# Side-chain swaps in a nanobody against a DUF1330 protein

The target is a DUF1330 domain-containing protein from Burkholderiales.

Target sequence: MTAYIVCLIDVTDPDGYSKYVELAGPAVQKNGGRFLARGSEVEALEGACRPGRVVIAAFDDMEAARRSYRSPEYQRARTYRIGAASFQAILVSGS

Starting nanobody, numbered sequentially along the chain: QVQLQESGGGLVQAGGSLRLSCAASGRSISTFVMGWFRQAPGKEREFVATVSSDGSSTVYADFVKGRFTLSRDNAKNMVYLQMNSLKPEDTAVYYCGAGVDGWPTTGVRSYDYWGQGTQVTVSS

Predicted starting complex, target first:
Amino acid sequence: MTAYIVCLIDVTDPDGYSKYVELAGPAVQKNGGRFLARGSEVEALEGACRPGRVVIAAFDDMEAARRSYRSPEYQRARTYRIGAASFQAILVSGS
Amino acid sequence: QVQLQESGGGLVQAGGSLRLSCAASGRSISTFVMGWFRQAPGKEREFVATVSSDGSSTVYADFVKGRFTLSRDNAKNMVYLQMNSLKPEDTAVYYCGAGVDGWPTTGVRSYDYWGQGTQVTVSS
């Protein structure tokens, strides 16, 4: 079943975050990820969740998504966003 | 860190044309999405046009209606907005923005660096 990684992001240090983006995009795509949303128009409909940016990447299945997140390429990229953004990511199975 | 400086604004009569430039320094814009926004007095900064980091995708606000053309030259670290058929309603300060995500975006909050703006005034 198609799987999705959903990221809720607020950038606090654009210089550091830009290095993450430069490396993370290719890492996700190399591991079979397809970006469904990485545009910035975000509307909070209800609740306290109000991220500045939302990214949604699709994968063929849950295992592919886990492999992408755990990949050496992605984990290296991830180190550049530590301290540069508030970053929450969840993995969810689709139907 | 990237610094952005707009130029090319001025006073023009309705129906006229202006070419805005955005010079980037400090860092290459080749990985950044670049956009133009505008702000009239008492209003919020509104989206005008955006272009992906590799130049392959460009999005315009509906009010542009083919009058403006956005282009980028990554080798020169420059972004341009050609504005034709200008109307008094186009009077605003025009801002160049850079976003680290690299894909086209219409949201002000996704732009991480901004220039100081250039005034465009269109007289009737």
């Amino acid at each position: 079943m198609t799987a999705y990684i959903v990221c809720l992001i607020d950038v606090t240090d654009p210089d550091g975050y830009s290095k993450y983006v430069e490396l993370a995009g290719p890492a996700v795509q190399k591991n079979g990820g397809r970006f469904l949303a990485r545009g910035s128009e975000v509307e909070a409909l209800e609740g306290a969740c109000r991220p500045g940016r939302v990214v949604i990447a699709a994968f063929d299945d849950m295992e592919a998504a886990r492999r992408s997140y755990r990949s050496p390429e992605y984990q290296r990229a991830r180190t550049y966003r530590i301290g540069a953004a508030s970053f929450q990511a969840i993995l969810v199975s689709g139907s | 860190q990237v610094q952005l400086q707009e130029s090319g604004g001025g006073l023009v009569q309705a129906g006229g044309s202006l070419r805005l430039s955005c010079a980037a320094s400090g860092r290459s814009i080749s990985t950044f999405v670049m956009g133009w926004f505008r702000q009239a007095p008492g209003k919020e900064r509104e989206f005008v046009a955006t272009v992906s980091s590799d130049g392959s995708s460009t999005v315009y606000a509906d009010f542009v209606k083919g009058r403006f053309t956005l282009s980028r030259d990554n080798a020169k670290n420059m972004v341009y907005l050609q504005m034709n058929s200008l109307k008094p309603e186009d009077t605003a300060v025009y801002y160049c923005g850079a976003g680290v995500d690299g894909w086209p975006t219409t949201g002000v909050r996704s732009y991480d660096y901004w220039g100081q703006g250039t005034q465009v005034t269109v007289s009737s």

All structures and binding effects described here are computed, not measured.

Step 1. The swaps p.Val100Asp and p.Gly107Pro, in the binder's CDR3 loop, rank worse than the starting design. One adds a charge and the other restricts the backbone, but neither design has a reliably placed complex, so contacts cannot explain the difference. The start remains the current lead.

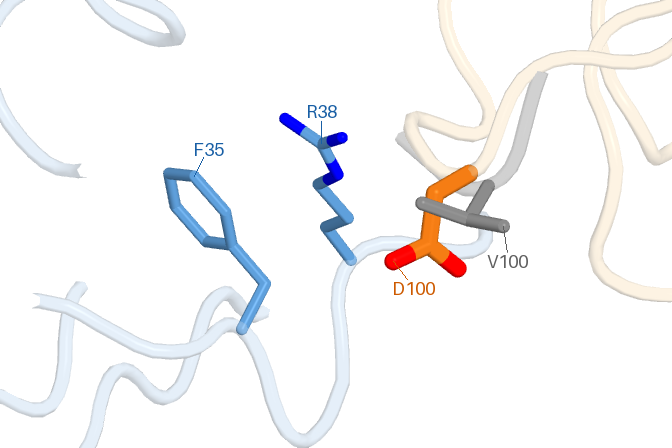
Binder swap p.Val100Asp near target Phe35 and Arg38, with the old binder laid onto the new pose, the old side chain gray, the new one orange and target residues blue. Here and below, any dashes link polar atoms that lie close in one sampled model; the description keeps to bonds found in a majority of the models.

Step 2. With p.Val100Asn and p.Thr106Gln in CDR3, predicted binding is reduced. Both replace a β-branched side chain with an amide. The binding mode stays uncertain, the loss cannot be assigned to either swap, and both are dropped.

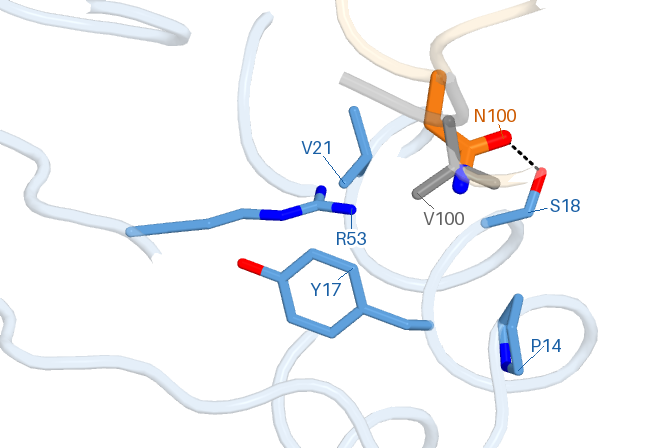
Binder swap p.Val100Asn with target Pro14, Tyr17, Ser18, Val21 and Arg53.

Step 3. Combining p.Asp101Glu and p.Trp103Glu leaves predicted binding essentially unchanged. CDR3 gains a longer acid and trades a large ring for another acid. With no dependable pose before or after, the tie says little about either position, and the start is retained.

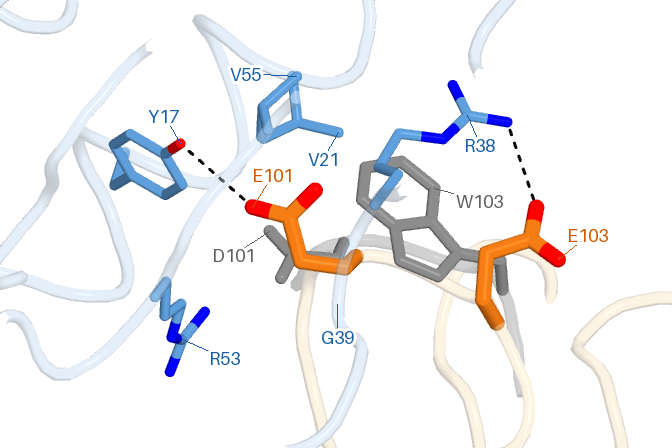
Binder swaps p.Asp101Glu and p.Trp103Glu with target Val21, Arg38, Gly39 and Arg53.

Step 4. Computed binding goes down with p.Val100Ser and p.Trp103Asp. The pair strips hydrophobic surface from CDR3, which may matter, although the model again offers no trustworthy contacts. Neither swap is kept.

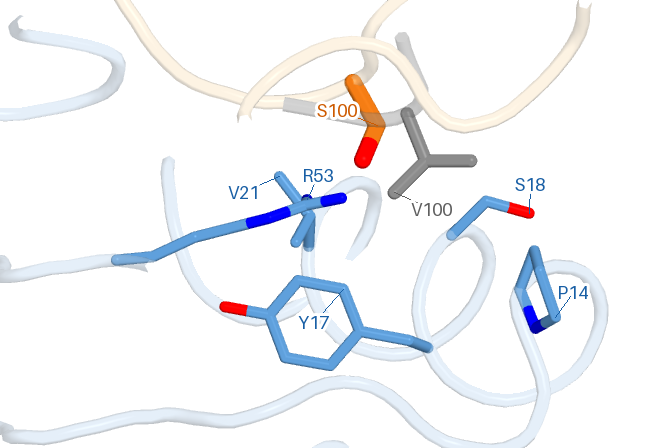
Binder swap p.Val100Ser with target Pro14, Tyr17, Ser18, Val21 and Arg53.

Step 5. The CDR3 pair p.Ser110Asn and p.Asp112Tyr ranks better, and a credible pose emerges. Binder Asn110 rests against target Gly39 and hydrogen-bonds to the loop backbone at Gly39 and Ser40. Binder Tyr112 lies on target Val11 and Pro14, where a strand meets a helix. An amide suits exposed backbone, and a ring plausibly suits this apolar patch better than a carboxylate, but their contributions are not separated. Both enter the current lead.

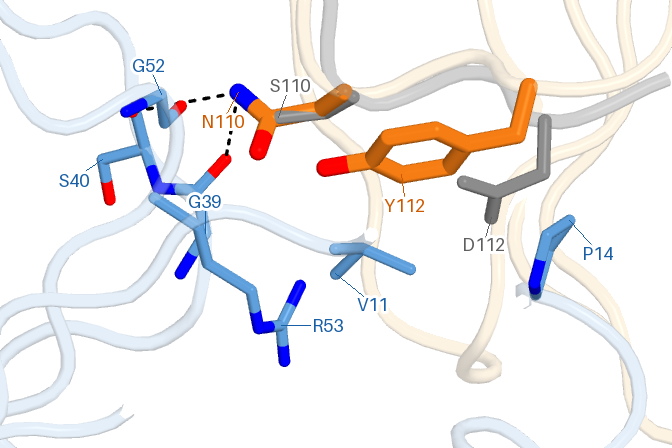
Binder swaps p.Ser110Asn and p.Asp112Tyr with target Val11, Pro14, Gly39 and Ser40.

Step 6. Predicted binding is reduced by p.Val100Ile together with p.Asp101Ala. In the current lead, binder Val100 nestles against Pro14, Tyr17 and Ser18 of the target helix, while binder Asp101 touches target Val21 and forms a salt bridge with Arg53. The variant has no reliable pose. Crowding by isoleucine, loss of the charge pair, or both could be responsible, and the swaps are discarded.

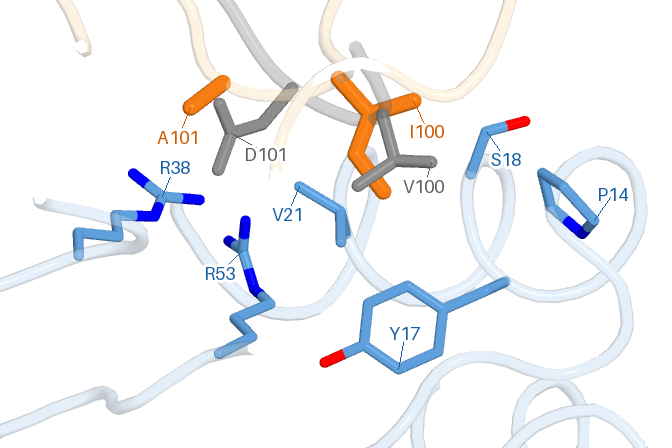
Binder swaps p.Val100Ile and p.Asp101Ala with target Pro14, Tyr17, Ser18, Val21 and Arg53.

Step 7. The swap p.Thr106Ser ranks about level with the current lead. Threonine and serine at this CDR3 position both just graze target Glu41, so the missing methyl group seems to contribute little. A hydrogen bond from binder Arg109 to the backbone of target Arg50 disappears without evident cost. Thr106 stays.

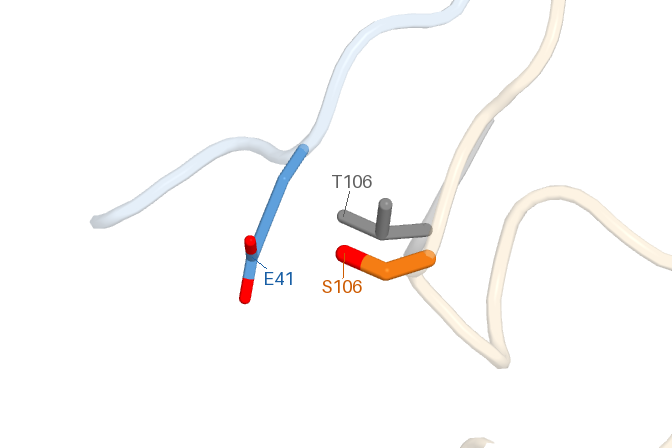
Binder swap p.Thr106Ser with target Glu41.

Step 8. In CDR1, p.Phe32Pro makes no appreciable difference to computed binding. Binder Phe32 leans on target Ser18, whereas proline makes no persistent contact. Binder Arg27 and Val100 also lose Ser18, and Asn110 exchanges its hydrogen bond to the target backbone at Ser40 for one at Gly52. The contacts around Ser18 appear dispensable here, but the swap offers no gain and is not adopted.

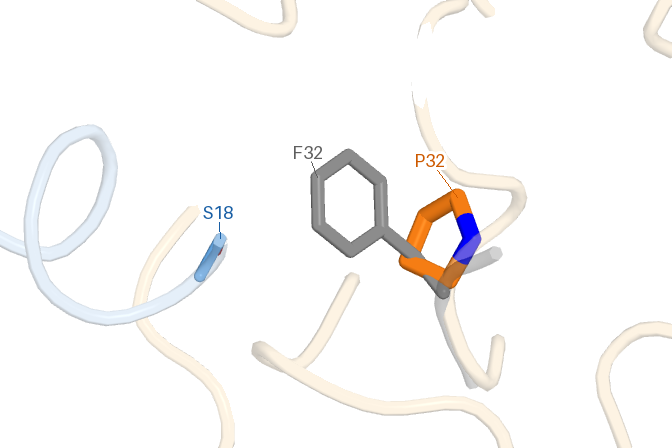
Binder swap p.Phe32Pro with target Ser18.

Step 9. A design carrying p.Asp101Glu and p.Trp103Arg ranks far worse. The current lead pairs binder Asp101 with target Arg53 and sets Trp103 against target Arg38, while the variant cannot be placed with confidence. Arginine at 103 could repel Arg38, and the longer glutamate could misalign the salt bridge. The two effects cannot be told apart, and neither swap is kept.

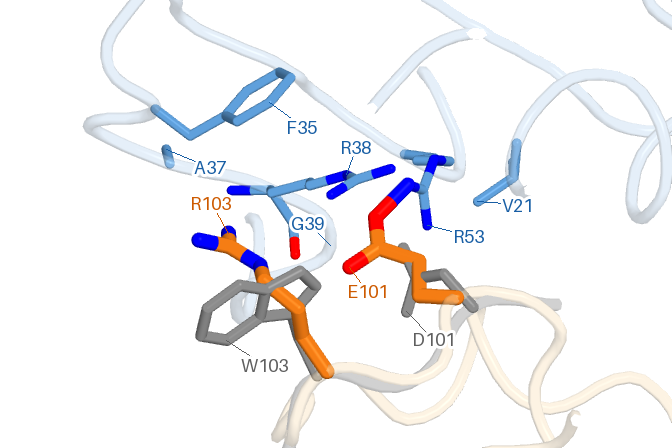
Binder swaps p.Asp101Glu and p.Trp103Arg with target Val21, Arg38, Gly39 and Arg53.

Step 10. With p.Gly102Tyr, predicted binding is improved. Glycine at this CDR3 position has no lasting target contact, but tyrosine reaches Val21 on the helix. Binder Trp103 also gains contact with Val21 and a hydrogen bond to the backbone of target Arg38, and binder Thr105 settles against target Gly39. Covering this hydrophobic surface apparently outweighs what is lost: the contacts of binder Arg27 and Phe32 with target Ser18, and of Val100 with target Tyr17. Tyr102 joins the current lead.

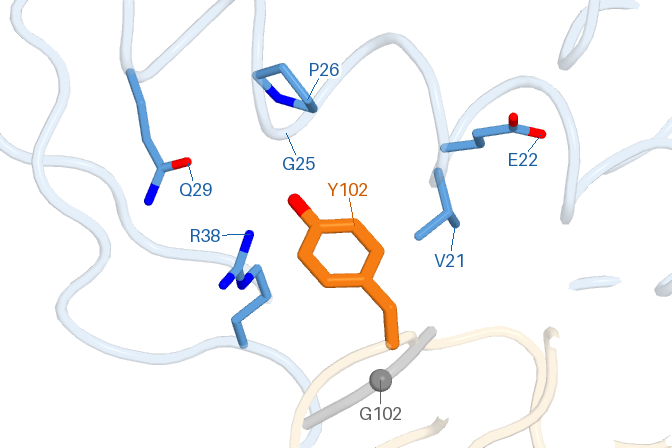
Binder swap p.Gly102Tyr with target Val21, Glu22, Pro26 and Arg38.

Step 11. Computed binding goes down after p.Thr105Asn. Binder Thr105 sits against target Gly39, while asparagine only brushes Arg38 and Gly39. Binder Gly107 loses its main-chain hydrogen bond with Gly39, and Asn110 no longer rests on target Arg53. Added helix contacts from binder Phe32, Val100 and Tyr102 do not compensate. Threonine probably helps seat CDR3 on the target loop, and it is retained.

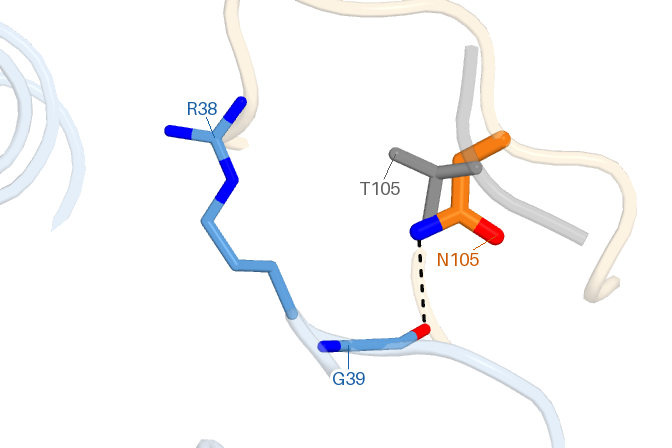
Binder swap p.Thr105Asn with target Arg38 and Gly39.

Step 12. The swap p.Trp103Phe ranks better. Phenylalanine stays against target Arg38 but gives up tryptophan's contact with Val21 and its hydrogen bond to the Arg38 backbone. Meanwhile binder Val100 regains target Tyr17, and Tyr102 reaches target Pro26. The smaller ring may let its neighbors fit the helix more closely while still offering arginine an aromatic face. Phe103 is carried into the current lead.

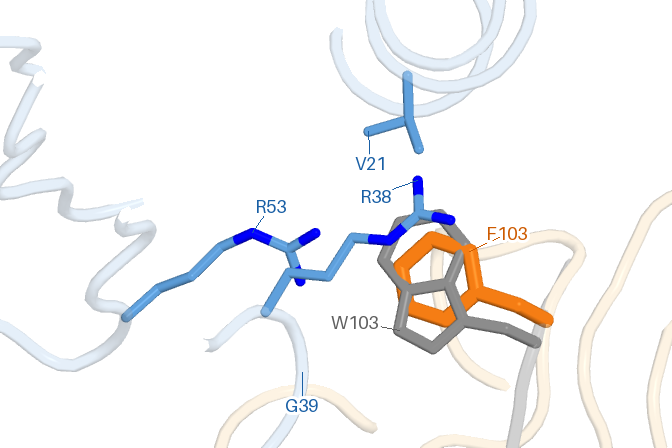
Binder swap p.Trp103Phe with target Val21, Arg38, Gly39 and Arg53.

Step 13. Together, p.Thr106Val and p.Tyr112Ile leave predicted binding greatly reduced. In the current lead, binder Thr106 shares a main-chain hydrogen bond with target Gly39, and Tyr112 covers target Val11 and Pro14. The variant has no dependable pose. Valine might alter the shape of CDR3, or isoleucine might be a poor substitute for a broad ring; neither is tested alone. Both are dropped.

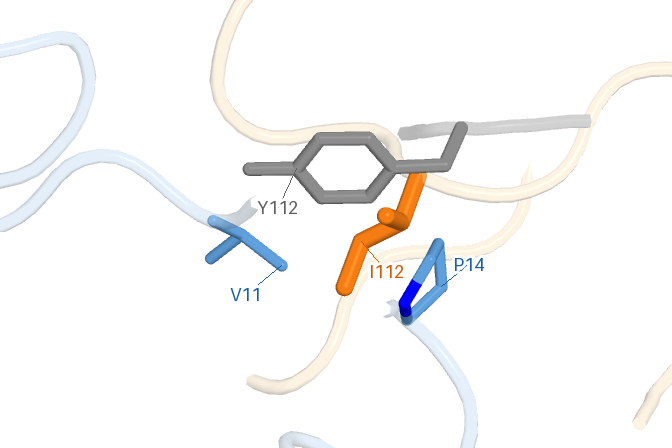
Binder swap p.Tyr112Ile with target Val11 and Pro14.

Step 14. Computed binding goes down sharply with p.Gly107His. Binder Gly107 hydrogen-bonds to target Gly39, backbone to backbone, and with histidine the whole pose becomes uncertain. So close an approach probably leaves little room for a side chain, or needs backbone angles that glycine adopts most easily. Gly107 stays.

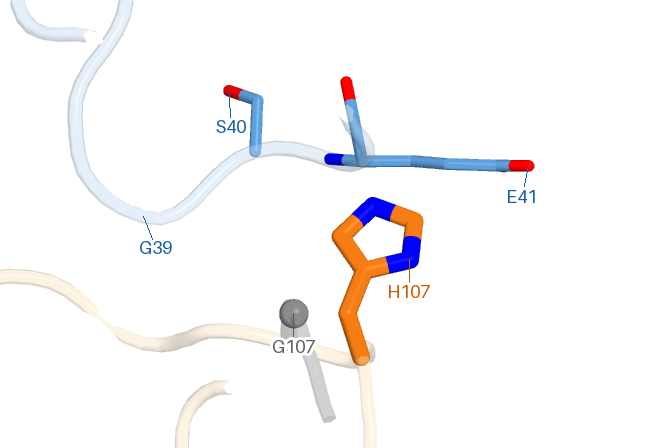
Binder swap p.Gly107His with target Gly39, Ser40 and Glu41.

Step 15. The p.Phe103His variant ranks far worse. Histidine preserves the contact with target Arg38 and even adds hydrogen bonds to its side chain and backbone. However, binder Thr106 loses its main-chain bond to target Gly39, and Arg109 loses contact with target Gly52. The new bonds may not repay the cost of burying a polar ring and disturbing the rest of CDR3. The current lead keeps Phe103.

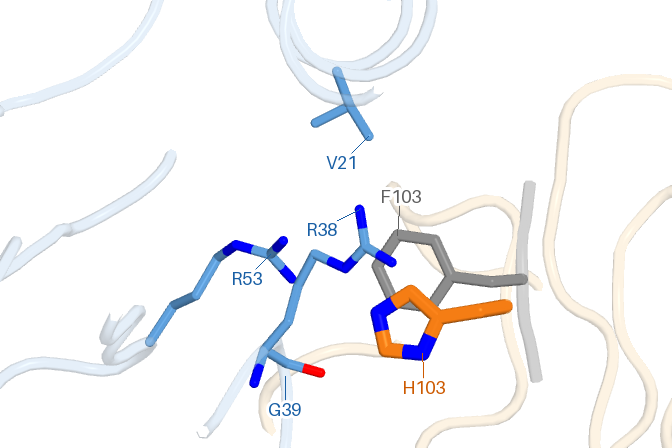
Binder swap p.Phe103His with target Val21, Arg38, Gly39 and Arg53.

Step 16. Predicted binding is reduced by p.Phe103Met. Methionine also lies against target Arg38, which gains a salt bridge with binder Asp101 and a contact with Tyr102, and Asp101 picks up target Val21. Yet binder Val100 loses target Ser18, and the Thr106 bond to target Gly39 is again missing. A flexible chain seems to support this arrangement less well than a phenyl ring, so the swap is not kept.

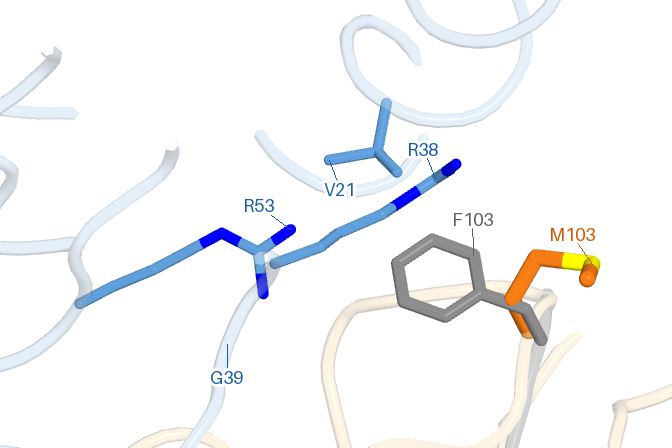
Binder swap p.Phe103Met with target Val21, Arg38, Gly39 and Arg53.

The best design overall comes from step 12 and carries p.Gly102Tyr, p.Trp103Phe, p.Ser110Asn and p.Asp112Tyr. It ranks far better than the start, and its interface is predicted with moderate confidence.

Final sequence: QVQLQESGGGLVQAGGSLRLSCAASGRSISTFVMGWFRQAPGKEREFVATVSSDGSSTVYADFVKGRFTLSRDNAKNMVYLQMNSLKPEDTAVYYCGAGVDYFPTTGVRNYYYWGQGTQVTVSS

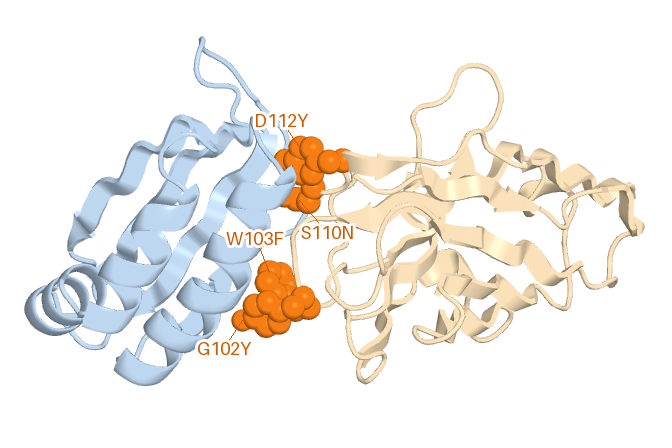
The whole final complex, with the target pale blue, the binder pale orange and side chains that differ from the start as orange spheres.

The predictions favor a CDR3 that covers the target's helical face with hydrophobic side chains. Binder Tyr102 lies over target Val21, Glu22 and Pro26 and hydrogen-bonds to Arg38. Binder Val100 meets target Pro14, Tyr17 and Ser18, Tyr112 covers Val11 and Pro14, and Tyr113 adds to the packing on Pro14. Charges are complementary: binder Asp101 pairs with target Arg53, and CDR1 Arg27 with target Asp15, which also hydrogen-bonds to Tyr113. Support for Val100, Asp101, Asn110 and Tyr112 comes only from paired swaps, and Arg27, Arg109 and Tyr113 are untested.

Along the target loop, the predictions favor close backbone pairing. Target Gly39 is the hub, touched by binder Thr105 and hydrogen-bonded to the main chain of Thr106 and Gly107 and to Asn110. Binder Arg109 extends this network to the target backbone at Val42 and Pro51. Beside target Arg38, binder position 103 does best with a compact, apolar aromatic ring.

The models argue against bulk at binder position 107, asparagine at 105, and histidine or methionine at 103. Above all, they disfavor swaps that gain local contacts while loosening the backbone pairing with target Gly39.